# Editing a minibinder against a DUF4351 protein

The target is a DUF4351 domain-containing protein from Candidatus Chloroploca. Its binding site is a helical surface of mixed charged and nonpolar side chains, and the binder is an 83-residue miniprotein that meets it with helices 1 and 2.

Target sequence: MDTFVTSIEELAFAEGVEKGVEKGIEKGIEKGIEQGRHQTLQEVMLRLLPRRCGPLPESVHHHVLALSPEQLLDLSETLLDFTSLDDLQAWLARTGPSA

Starting binder sequence: SPAELEAAYRRVLQEHLDIADRILDKADRARADPDRSLSPEEIREIAEAGIKAVVRGALTALIDPEAGEKIARSVKREFLGED

Computed backbone of the complex, before any changes:
Amino acid sequence: MDTFVTSIEELAFAEGVEKGVEKGIEKGIEKGIEQGRHQTLQEVMLRLLPRRCGPLPESVHHHVLALSPEQLLDLSETLLDFTSLDDLQAWLARTGPSA
Amino acid sequence: SPAELEAAYRRVLQEHLDIADRILDKADRARADPDRSLSPEEIREIAEAGIKAVVRGALTALIDPEAGEKIARSVKREFLGED
């Protein structure tokens, strides 16, 4: 009886560990894709904004990095209207984030 | 391999960034041309469509670099007149 129960517990534990590893891998992949999307959008904007606005001050650069993926997409649609750093700073002030 | 996928993504991303630079340059030159047939707003709308396509291509390359590369070729053909 104890040996039979122990064998069932060992099988349940091994299955639980295997399933936990599989879920951990899936979650890691999803997190990596989400982080990769965010980083890709940041890289695109930080490449293109200096073309429109000139060199970005460190505070502006940090602000762009802090934008959400949706805000970065909106920025990508608006950047064509920028002719100066002032335009970008006005857009950032309208969009957030907090001071 | 993971390293090969990362390298492919980086190559395709840089290609999309270069295409975006060229689209913006072409739009700037077109708006400055006194003989232009399109209004500044029409030129802006075309450039915006190109930038949207570049953003989508760069994001696609993250998951599927070959699909991202196909998008890059299509964007170059459509917006830059290249093969």
């Amino acid at each position: 009886m104890d040996t039979f129960v122990t064998s069932i517990e060992e099988l349940a534990f091994a299955e639980g560990v295997e399933k936990g590893v599989e879920k951990g891998i899936e979650k890691g992949i999803e997190k990596g894709i989400e982080q990769g999307r965010h980083q890709t959008l940041q890289e695109v904007m930080l490449r293109l904004l200096p073309r429109r606005c000139g060199p970005l001050p460190e505070s502006v650069h940090h602000h762009v990095l802090a934008l959400s993926p949706e805000q970065l997409l909106d920025l990508s649609e608006t950047l064509l209207d920028f002719t100066s750093l002032d335009d970008l700073q006005a857009w950032l002030a309208r969009t957030g984030p907090s001071a | 391999s993971p390293a090969e996928l990362e390298a492919a993504y980086r190559r395709v991303l840089q290609e999309h960034l270069d295409i975006a630079d060229r689209i913006l340059d072409k739009a700037d030159r077109a708006r400055a041309d006194p003989d232009r047939s399109l209004s500044p707003e029409e030129i802006r709308e075309i450039a915006e469509a190109g930038i949207k396509a570049v953003v989508r291509g760069a994001l696609t390359a993250l998951i599927d670099p070959e699909a991202g590369e196909k998008i890059a070729r299509s964007v170059k053909r459509e917006f830059l007149g290249e093969d």

None of these binders has been made or tested, so every structure and every effect on binding is computed. Each mutant is built from and compared with the working design, the best so far, which at first is the starting binder.

1. Binder Leu17, on helix 1, rests against target Val44 and Arg47, while Ile63, on helix 2, has no lasting contact with the target. Do Leu17Gln and Ile63Ala together hurt or help binding? They are predicted to hurt it badly, and both are dropped. The mutant has no reliable placement on the target, so its contacts are unknown. A polar amide may suit the Val44 patch poorly, but losing Ile63 could also unsettle the binder's own fold.

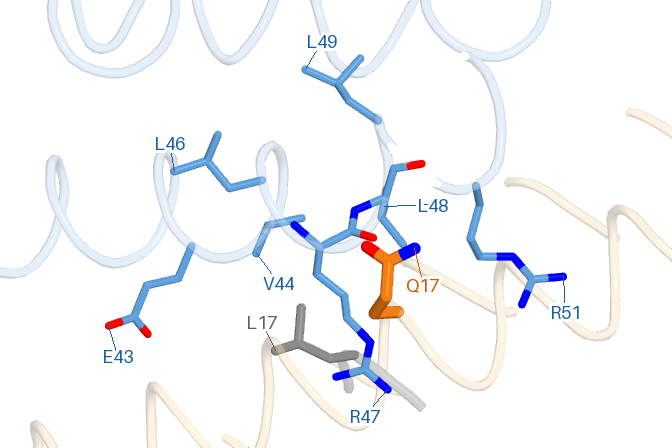
Leu17Gln, laid onto the earlier design's pose near target Val44, Arg47 and Leu48, with the old side chain gray, the new one orange and target residues blue. These views use one predicted model apiece and draw its polar contacts as dashes; some don't hold up in repeat predictions, and the text doesn't count them.

2. Consider Leu13Ile, at a helix 1 position that only grazes target Thr40, Glu43 and Val44. Does it raise, lower or preserve binding? It lowers predicted binding sharply, and leucine stays. No trustworthy complex emerges, and such light contacts do not explain so large a loss. Isoleucine branches next to the backbone, which may disturb the helix or its packing.

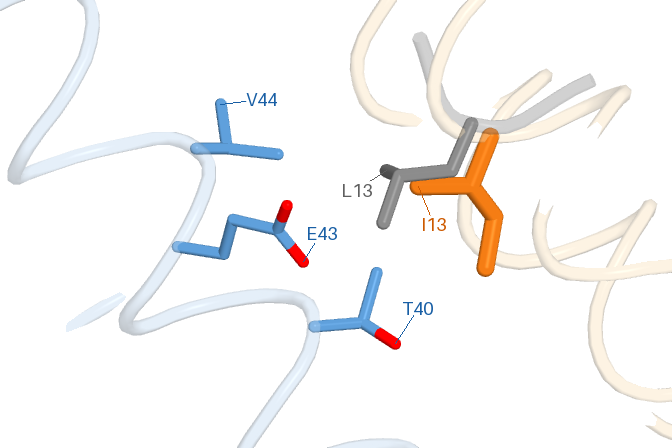
Leu13Ile beside target Thr40, Glu43 and Val44.

3. On helix 1, binder Tyr9 hydrogen-bonds to target Thr40, and binder Asp21 forms salt bridges with target Arg47 and Arg51. What happens to affinity when Tyr9Trp and Asp21Asn are introduced? Predicted affinity falls, and neither is kept. Trp9 lies against Thr40 without the hydrogen bond, while Asn21 merely brushes target Arg47, Leu48 and Arg51. Removing a negative charge beside the arginines is a likely cause, though the tryptophan may contribute.

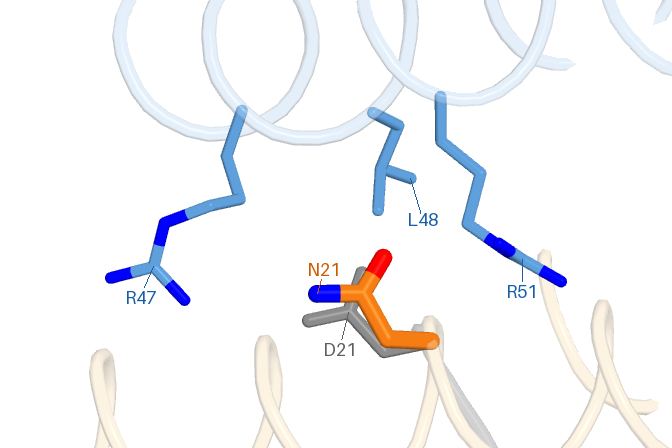
Asp21Asn beside target Arg47, Leu48 and Arg51.

4. Binder Asp18 and Asp28, both on helix 1, form salt bridges with target Arg47 and Arg52, respectively. Does combining Asp18Gln with Asp28Val hurt or help? It hurts modelled binding greatly, so the working design stands. No dependable bound arrangement is found. Both edits take negative charge away from an arginine-rich surface, which probably weakens the attraction, but their shares cannot be separated.

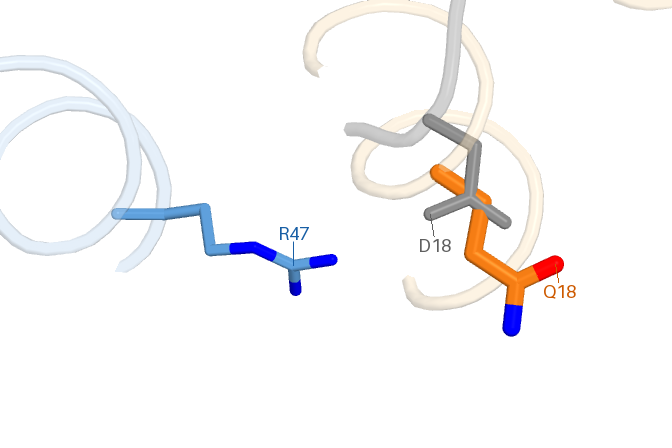
Asp18Gln beside target Arg47.

5. Consider Arg10Met with Leu24Phe, both on helix 1. Binder Arg10 pairs with the charge of target Glu43, and binder Leu24 nestles among target Leu48, Leu79 and Leu80. Do the edits raise, lower or preserve binding? They lower computed binding steeply and are discarded. The mutant cannot be placed with confidence. Phenylalanine may crowd the leucine cluster, methionine cannot form the salt bridge, and either could be responsible.

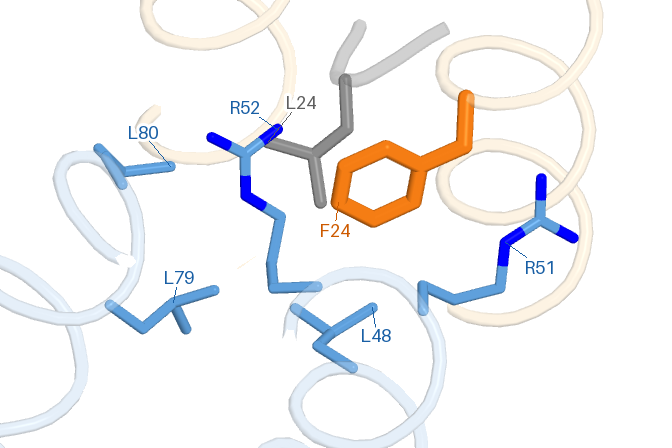
Leu24Phe among target Leu48, Arg51, Arg52, Leu79 and Leu80.

6. What happens to affinity when Tyr9Phe removes the binder hydroxyl that hydrogen-bonds to target Thr40? Predicted affinity holds about steady, and the working design retains tyrosine. Phe9 makes only glancing contact with Thr40. Since the ring survives and the hydrogen bond does not, the bond itself appears to add little.

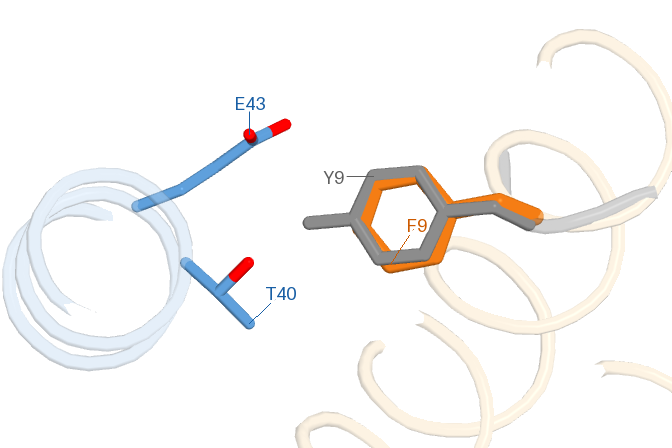
Tyr9Phe beside target Thr40 and Glu43.

7. Tyr9Val puts a small, branched side chain at the same binder position, opposite target Thr40. Does it hurt or help? It is predicted to hurt binding severely and is set aside. No convincing bound structure results. Given that phenylalanine is tolerated, the position probably needs the bulk and reach of a ring, although valine's weak preference for helices may also matter.

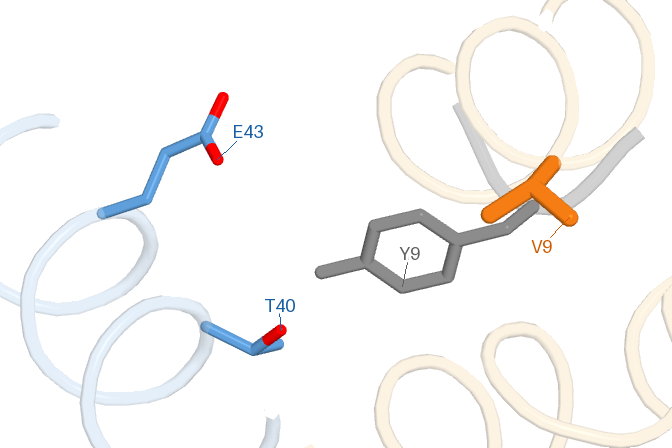
Tyr9Val beside target Thr40 and Glu43.

8. Consider Leu24Ala alone, which shortens the binder side chain lodged among target Leu48, Leu79 and Leu80. Does it raise, lower or preserve binding? It lowers expected binding by a wide margin, and Leu24 remains. The mutant's position on the target is uncertain, but a methyl group would presumably leave the nonpolar cluster unfilled. This edit isolates the importance of Leu24, whereas the case against phenylalanine here is clouded by its companion edit.

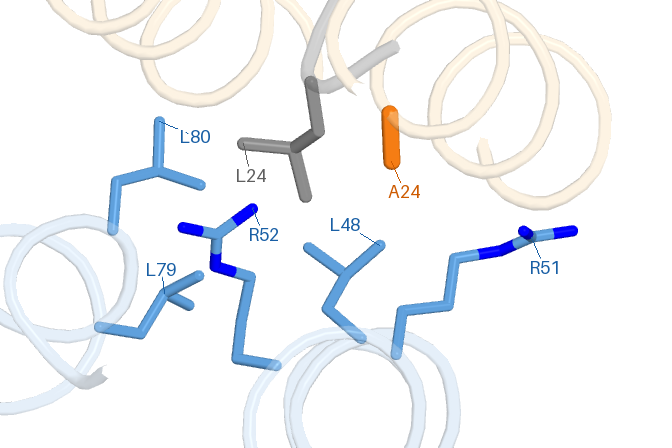
Leu24Ala among target Leu48, Arg51, Arg52, Leu79 and Leu80.

9. Binder Arg44, on helix 2, hydrogen-bonds to the backbone of target Glu77 and forms a salt bridge with target Asp81. What happens to affinity with Arg44Ile? Computed affinity is about unchanged, and arginine is retained. Ile44 gives up those polar contacts and just skims target Leu80. They may be worth little because water competes for them, or isoleucine's nonpolar bulk may compensate.

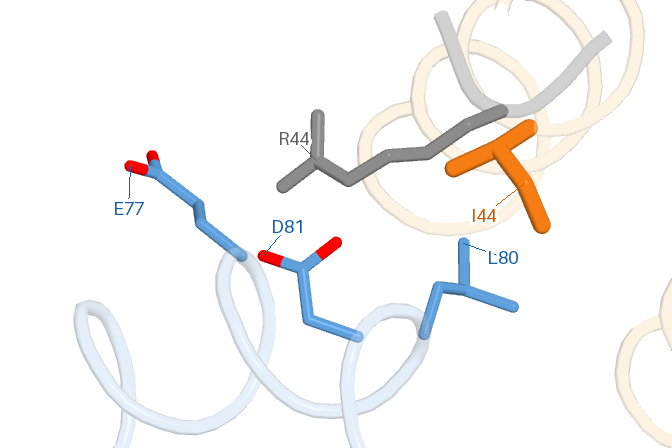
Arg44Ile near target Glu77, Leu80 and Asp81.

10. Binder Gln14, on helix 1, scarcely reaches target Arg47, while binder Lys52, on helix 2, lies against target Glu77 in a salt bridge. Do Gln14Glu and Lys52Arg hurt or help? They help predicted binding, and both enter the working design. Glu14 gains a salt bridge with Arg47, and binder Arg52 maintains the one with Glu77. The new charge pair is the more obvious explanation, but neither edit is tried alone.

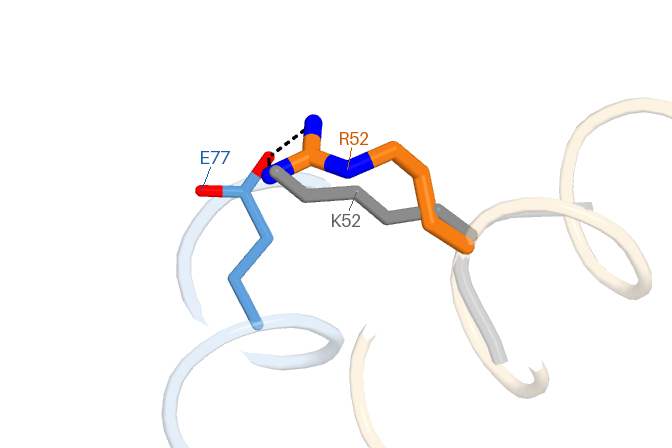
Lys52Arg beside target Glu77.

11. Consider Leu17Arg, which replaces the binder leucine resting on target Val44 and Arg47. Does it raise, lower or preserve binding? It lowers modelled binding drastically and is rejected. Arg17 still touches those residues and adds a salt bridge and a backbone hydrogen bond to target Glu43, but its positive charge sits close to Arg47. The binder shifts, and its Asp25 loses a salt bridge with target Arg51. Together with the earlier glutamine mutant, this suggests that position 17 needs a nonpolar side chain.

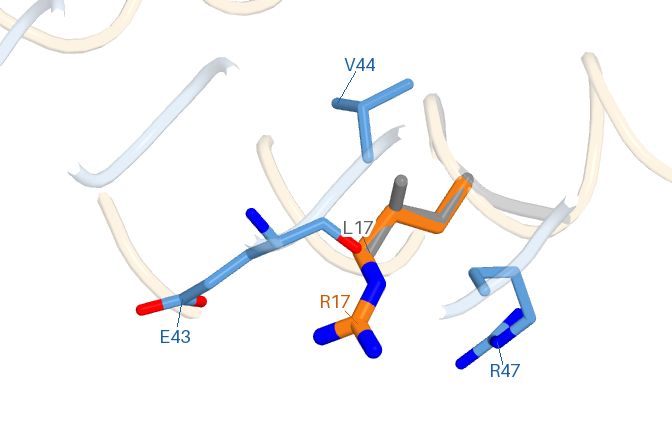
Leu17Arg near target Glu43, Val44 and Arg47, with the old binder laid onto the new pose.

12. Binder Leu59, on helix 2, fits against target Arg37, Thr40 and Leu41. What happens to affinity when Leu59Ala is introduced? Predicted affinity falls a long way, so leucine stays. Ala59 hardly reaches Arg37 and Thr40, and the binder moves. Its Asp21 and Asp25 lose their salt bridges to target Arg47 and Arg51, respectively, and its Leu62 leaves Arg37. New contacts, from binder Leu17 to target Leu48 and from binder Arg31 to the backbone of target Leu80, evidently do not compensate. Leu59 seems to hold the wider interface in register.

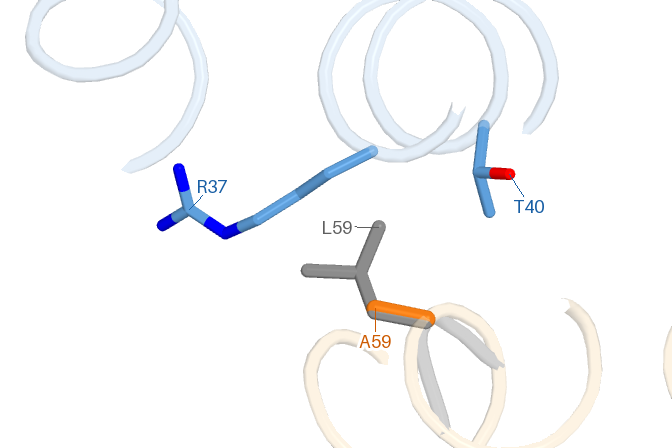
Leu59Ala near target Arg37 and Thr40, with the old binder laid onto the new pose.

13. Binder Asp18 pairs with target Arg47, and binder Leu62, on helix 2, covers target Gly36 and Arg37. Do Asp18Arg and Leu62Lys hurt or help? Neither, as predicted binding is about the same, and the edits are not carried forward. Arg18 has no persistent target contact, and Lys62 touches only Gly36. Asp18 may be dispensable because binder Glu14 and Asp21 also engage Arg47. That casts suspicion on Asp28Val in mutant 4, although that mutant lacks Glu14.

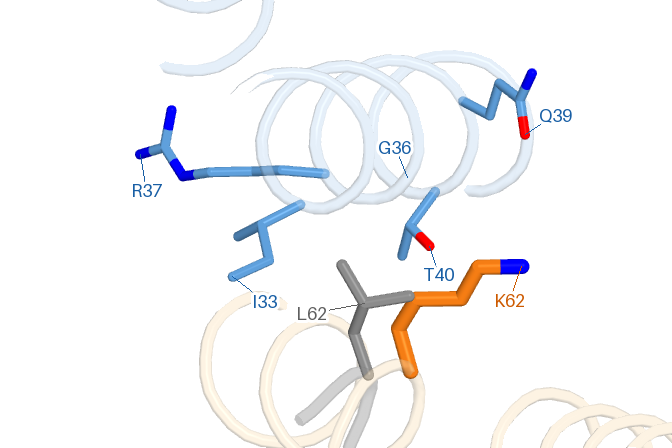
Leu62Lys near target Ile33, Gly36, Arg37, Gln39 and Thr40.

14. Consider Glu48Leu on helix 2, where the binder's glutamate lies against target Glu77 and Leu80, close to the negative charge of Glu77. Does it raise, lower or preserve binding? It raises predicted binding and joins the working design. Binder Leu48 touches the same residues while carrying no charge. The gain probably comes from relieving repulsion and giving Leu80 a nonpolar neighbor.

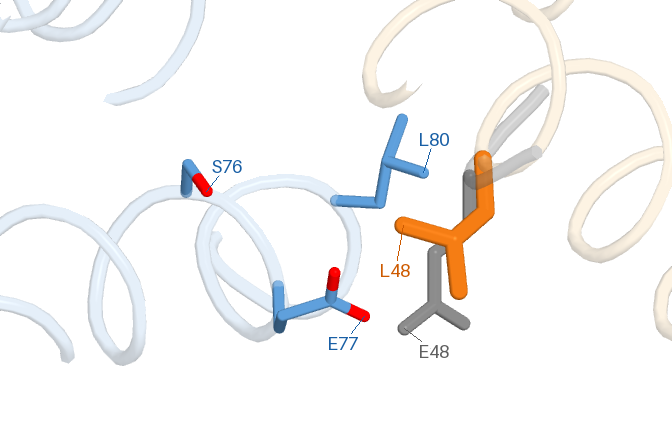
Glu48Leu beside target Ser76, Glu77 and Leu80.

15. In the working design, binder Arg44 still forms its salt bridge with target Asp81. What happens to affinity with Arg44Ala? Computed affinity falls sharply, and the edit is dropped. Ala44 has only faint contact with target Leu80. Isoleucine also loses the bridge, at no clear cost, so the contacts do not explain the difference. Side-chain bulk may matter here, or the edits adopted since then may have made the position more sensitive.

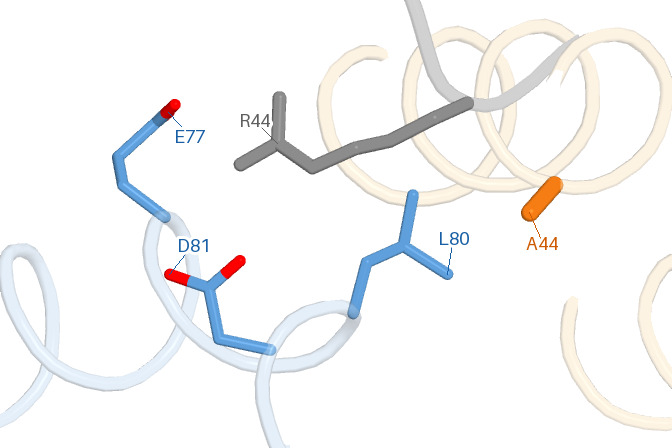
Arg44Ala near target Glu77, Leu80 and Asp81.

16. Leu13Phe enlarges the binder side chain that lightly touches target Thr40, Glu43 and Val44. Does it hurt or help? It hurts modelled binding, and Leu13 is kept. Phe13 presses more fully on those same residues, so added contact alone is a poor guide. With isoleucine also disfavored, this spot seems to suit the particular shape of leucine.

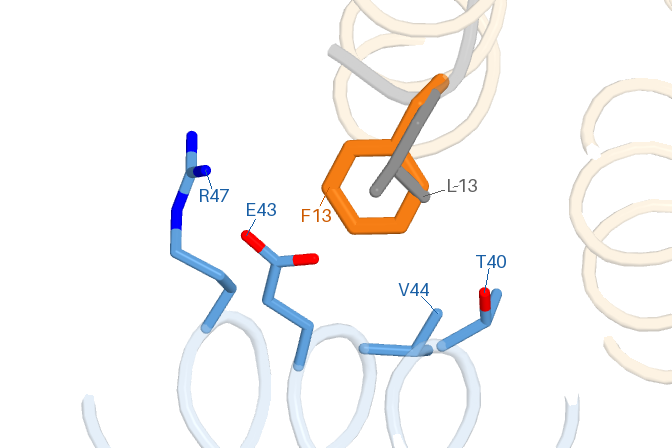
Leu13Phe beside target Thr40, Glu43, Val44 and Arg47.

17. Consider Asp21Glu, which lengthens the binder acid that bridges target Arg47 and Arg51 and leans on Arg51. Does it raise, lower or preserve binding? It raises expected binding and is adopted. Glu21 keeps the salt bridges and now lies along Arg47 as well. The extra methylene probably improves reach and packing while preserving the charge that asparagine lacks.

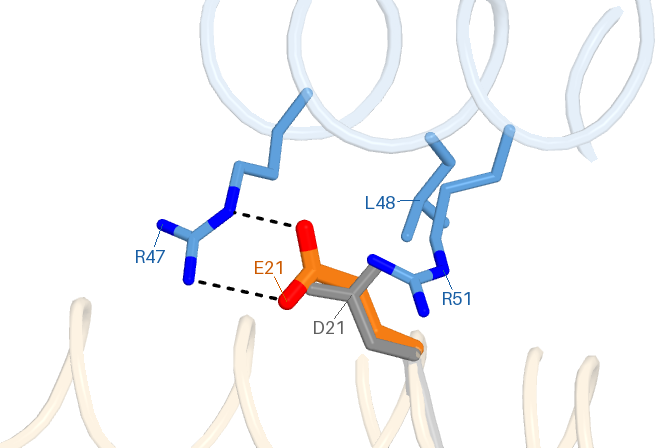
Asp21Glu beside target Arg47, Leu48 and Arg51.

18. On helix 2, binder Ala47 touches target Leu80, and binder Leu59 sits against target Arg37, Thr40 and Leu41. What happens to affinity when Ala47Leu and Leu59Asn are introduced? Predicted affinity falls, and neither is kept. Leu47 still meets Leu80, while Asn59 contacts target Gly36 and Arg37, hydrogen-bonding to the latter's backbone. Binder Leu17, Glu21 and Ala27 gain packing, but binder Tyr9 loses its hydrogen bond, Arg10 its salt bridge and Arg44 its contact with Leu80. As with alanine at 59, lost nonpolar contact around Leu41 is a plausible cause, though Ala47Leu may share the blame.

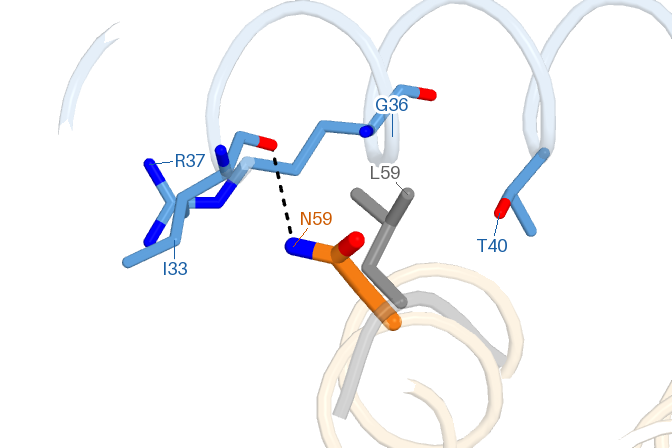
Leu59Asn near target Ile33, Gly36, Arg37 and Thr40, with the old binder laid onto the new pose.

The best design overall is mutant 17, which carries Gln14Glu, Asp21Glu, Glu48Leu and Lys52Arg. It is predicted to bind far better than the starting binder, and its interface is modelled with confidence.

Final binder sequence: SPAELEAAYRRVLEEHLDIAERILDKADRARADPDRSLSPEEIREIALAGIRAVVRGALTALIDPEAGEKIARSVKREFLGED

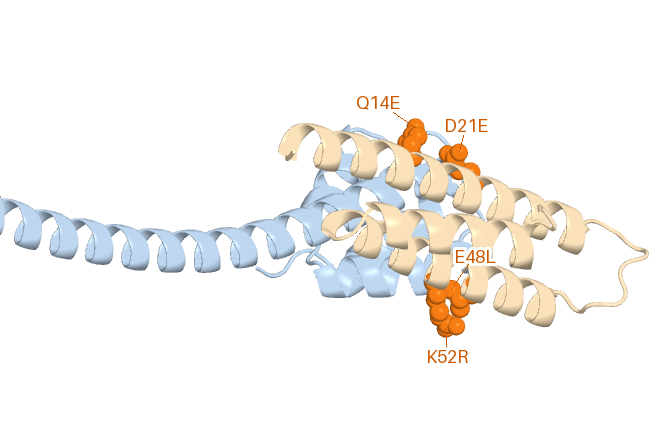
The whole final complex, with the target pale blue, the binder pale orange and the side chains that differ from the start as orange spheres.

Against this target, the predictions favor a binder anchored by leucines: Leu17 on target Val44 and Arg47, Leu24 among target Leu48, Leu79 and Leu80, and Leu59 on target Arg37, Thr40 and Leu41. They also favor leucine at binder position 13, a tyrosine or phenylalanine ring at 9, and a sizeable side chain such as arginine at 44.

Around these anchors, they favor matched charges. Helix 1 presents acids to the target's arginines, with Glu14 facing Arg47, Glu21 spanning Arg47 and Arg51, Asp25 facing Arg51 and Asp28 facing Arg52. Of these, only the preference for glutamate at 21 is isolated by a single edit. Near target Glu77, helix 2 does best with leucine at 48 and keeps a positive residue at 52. Binder positions 18 and 62 appear more forgiving.

The predictions disfavor trimming binder positions 24, 44 or 59 to alanine, putting valine at 9 or isoleucine or phenylalanine at 13, and placing an acid beside target Glu77. They also argue against arginine at 17 and, less certainly, against polar amides at 17 or 59 and neutral replacements for the acids at 21 and 28.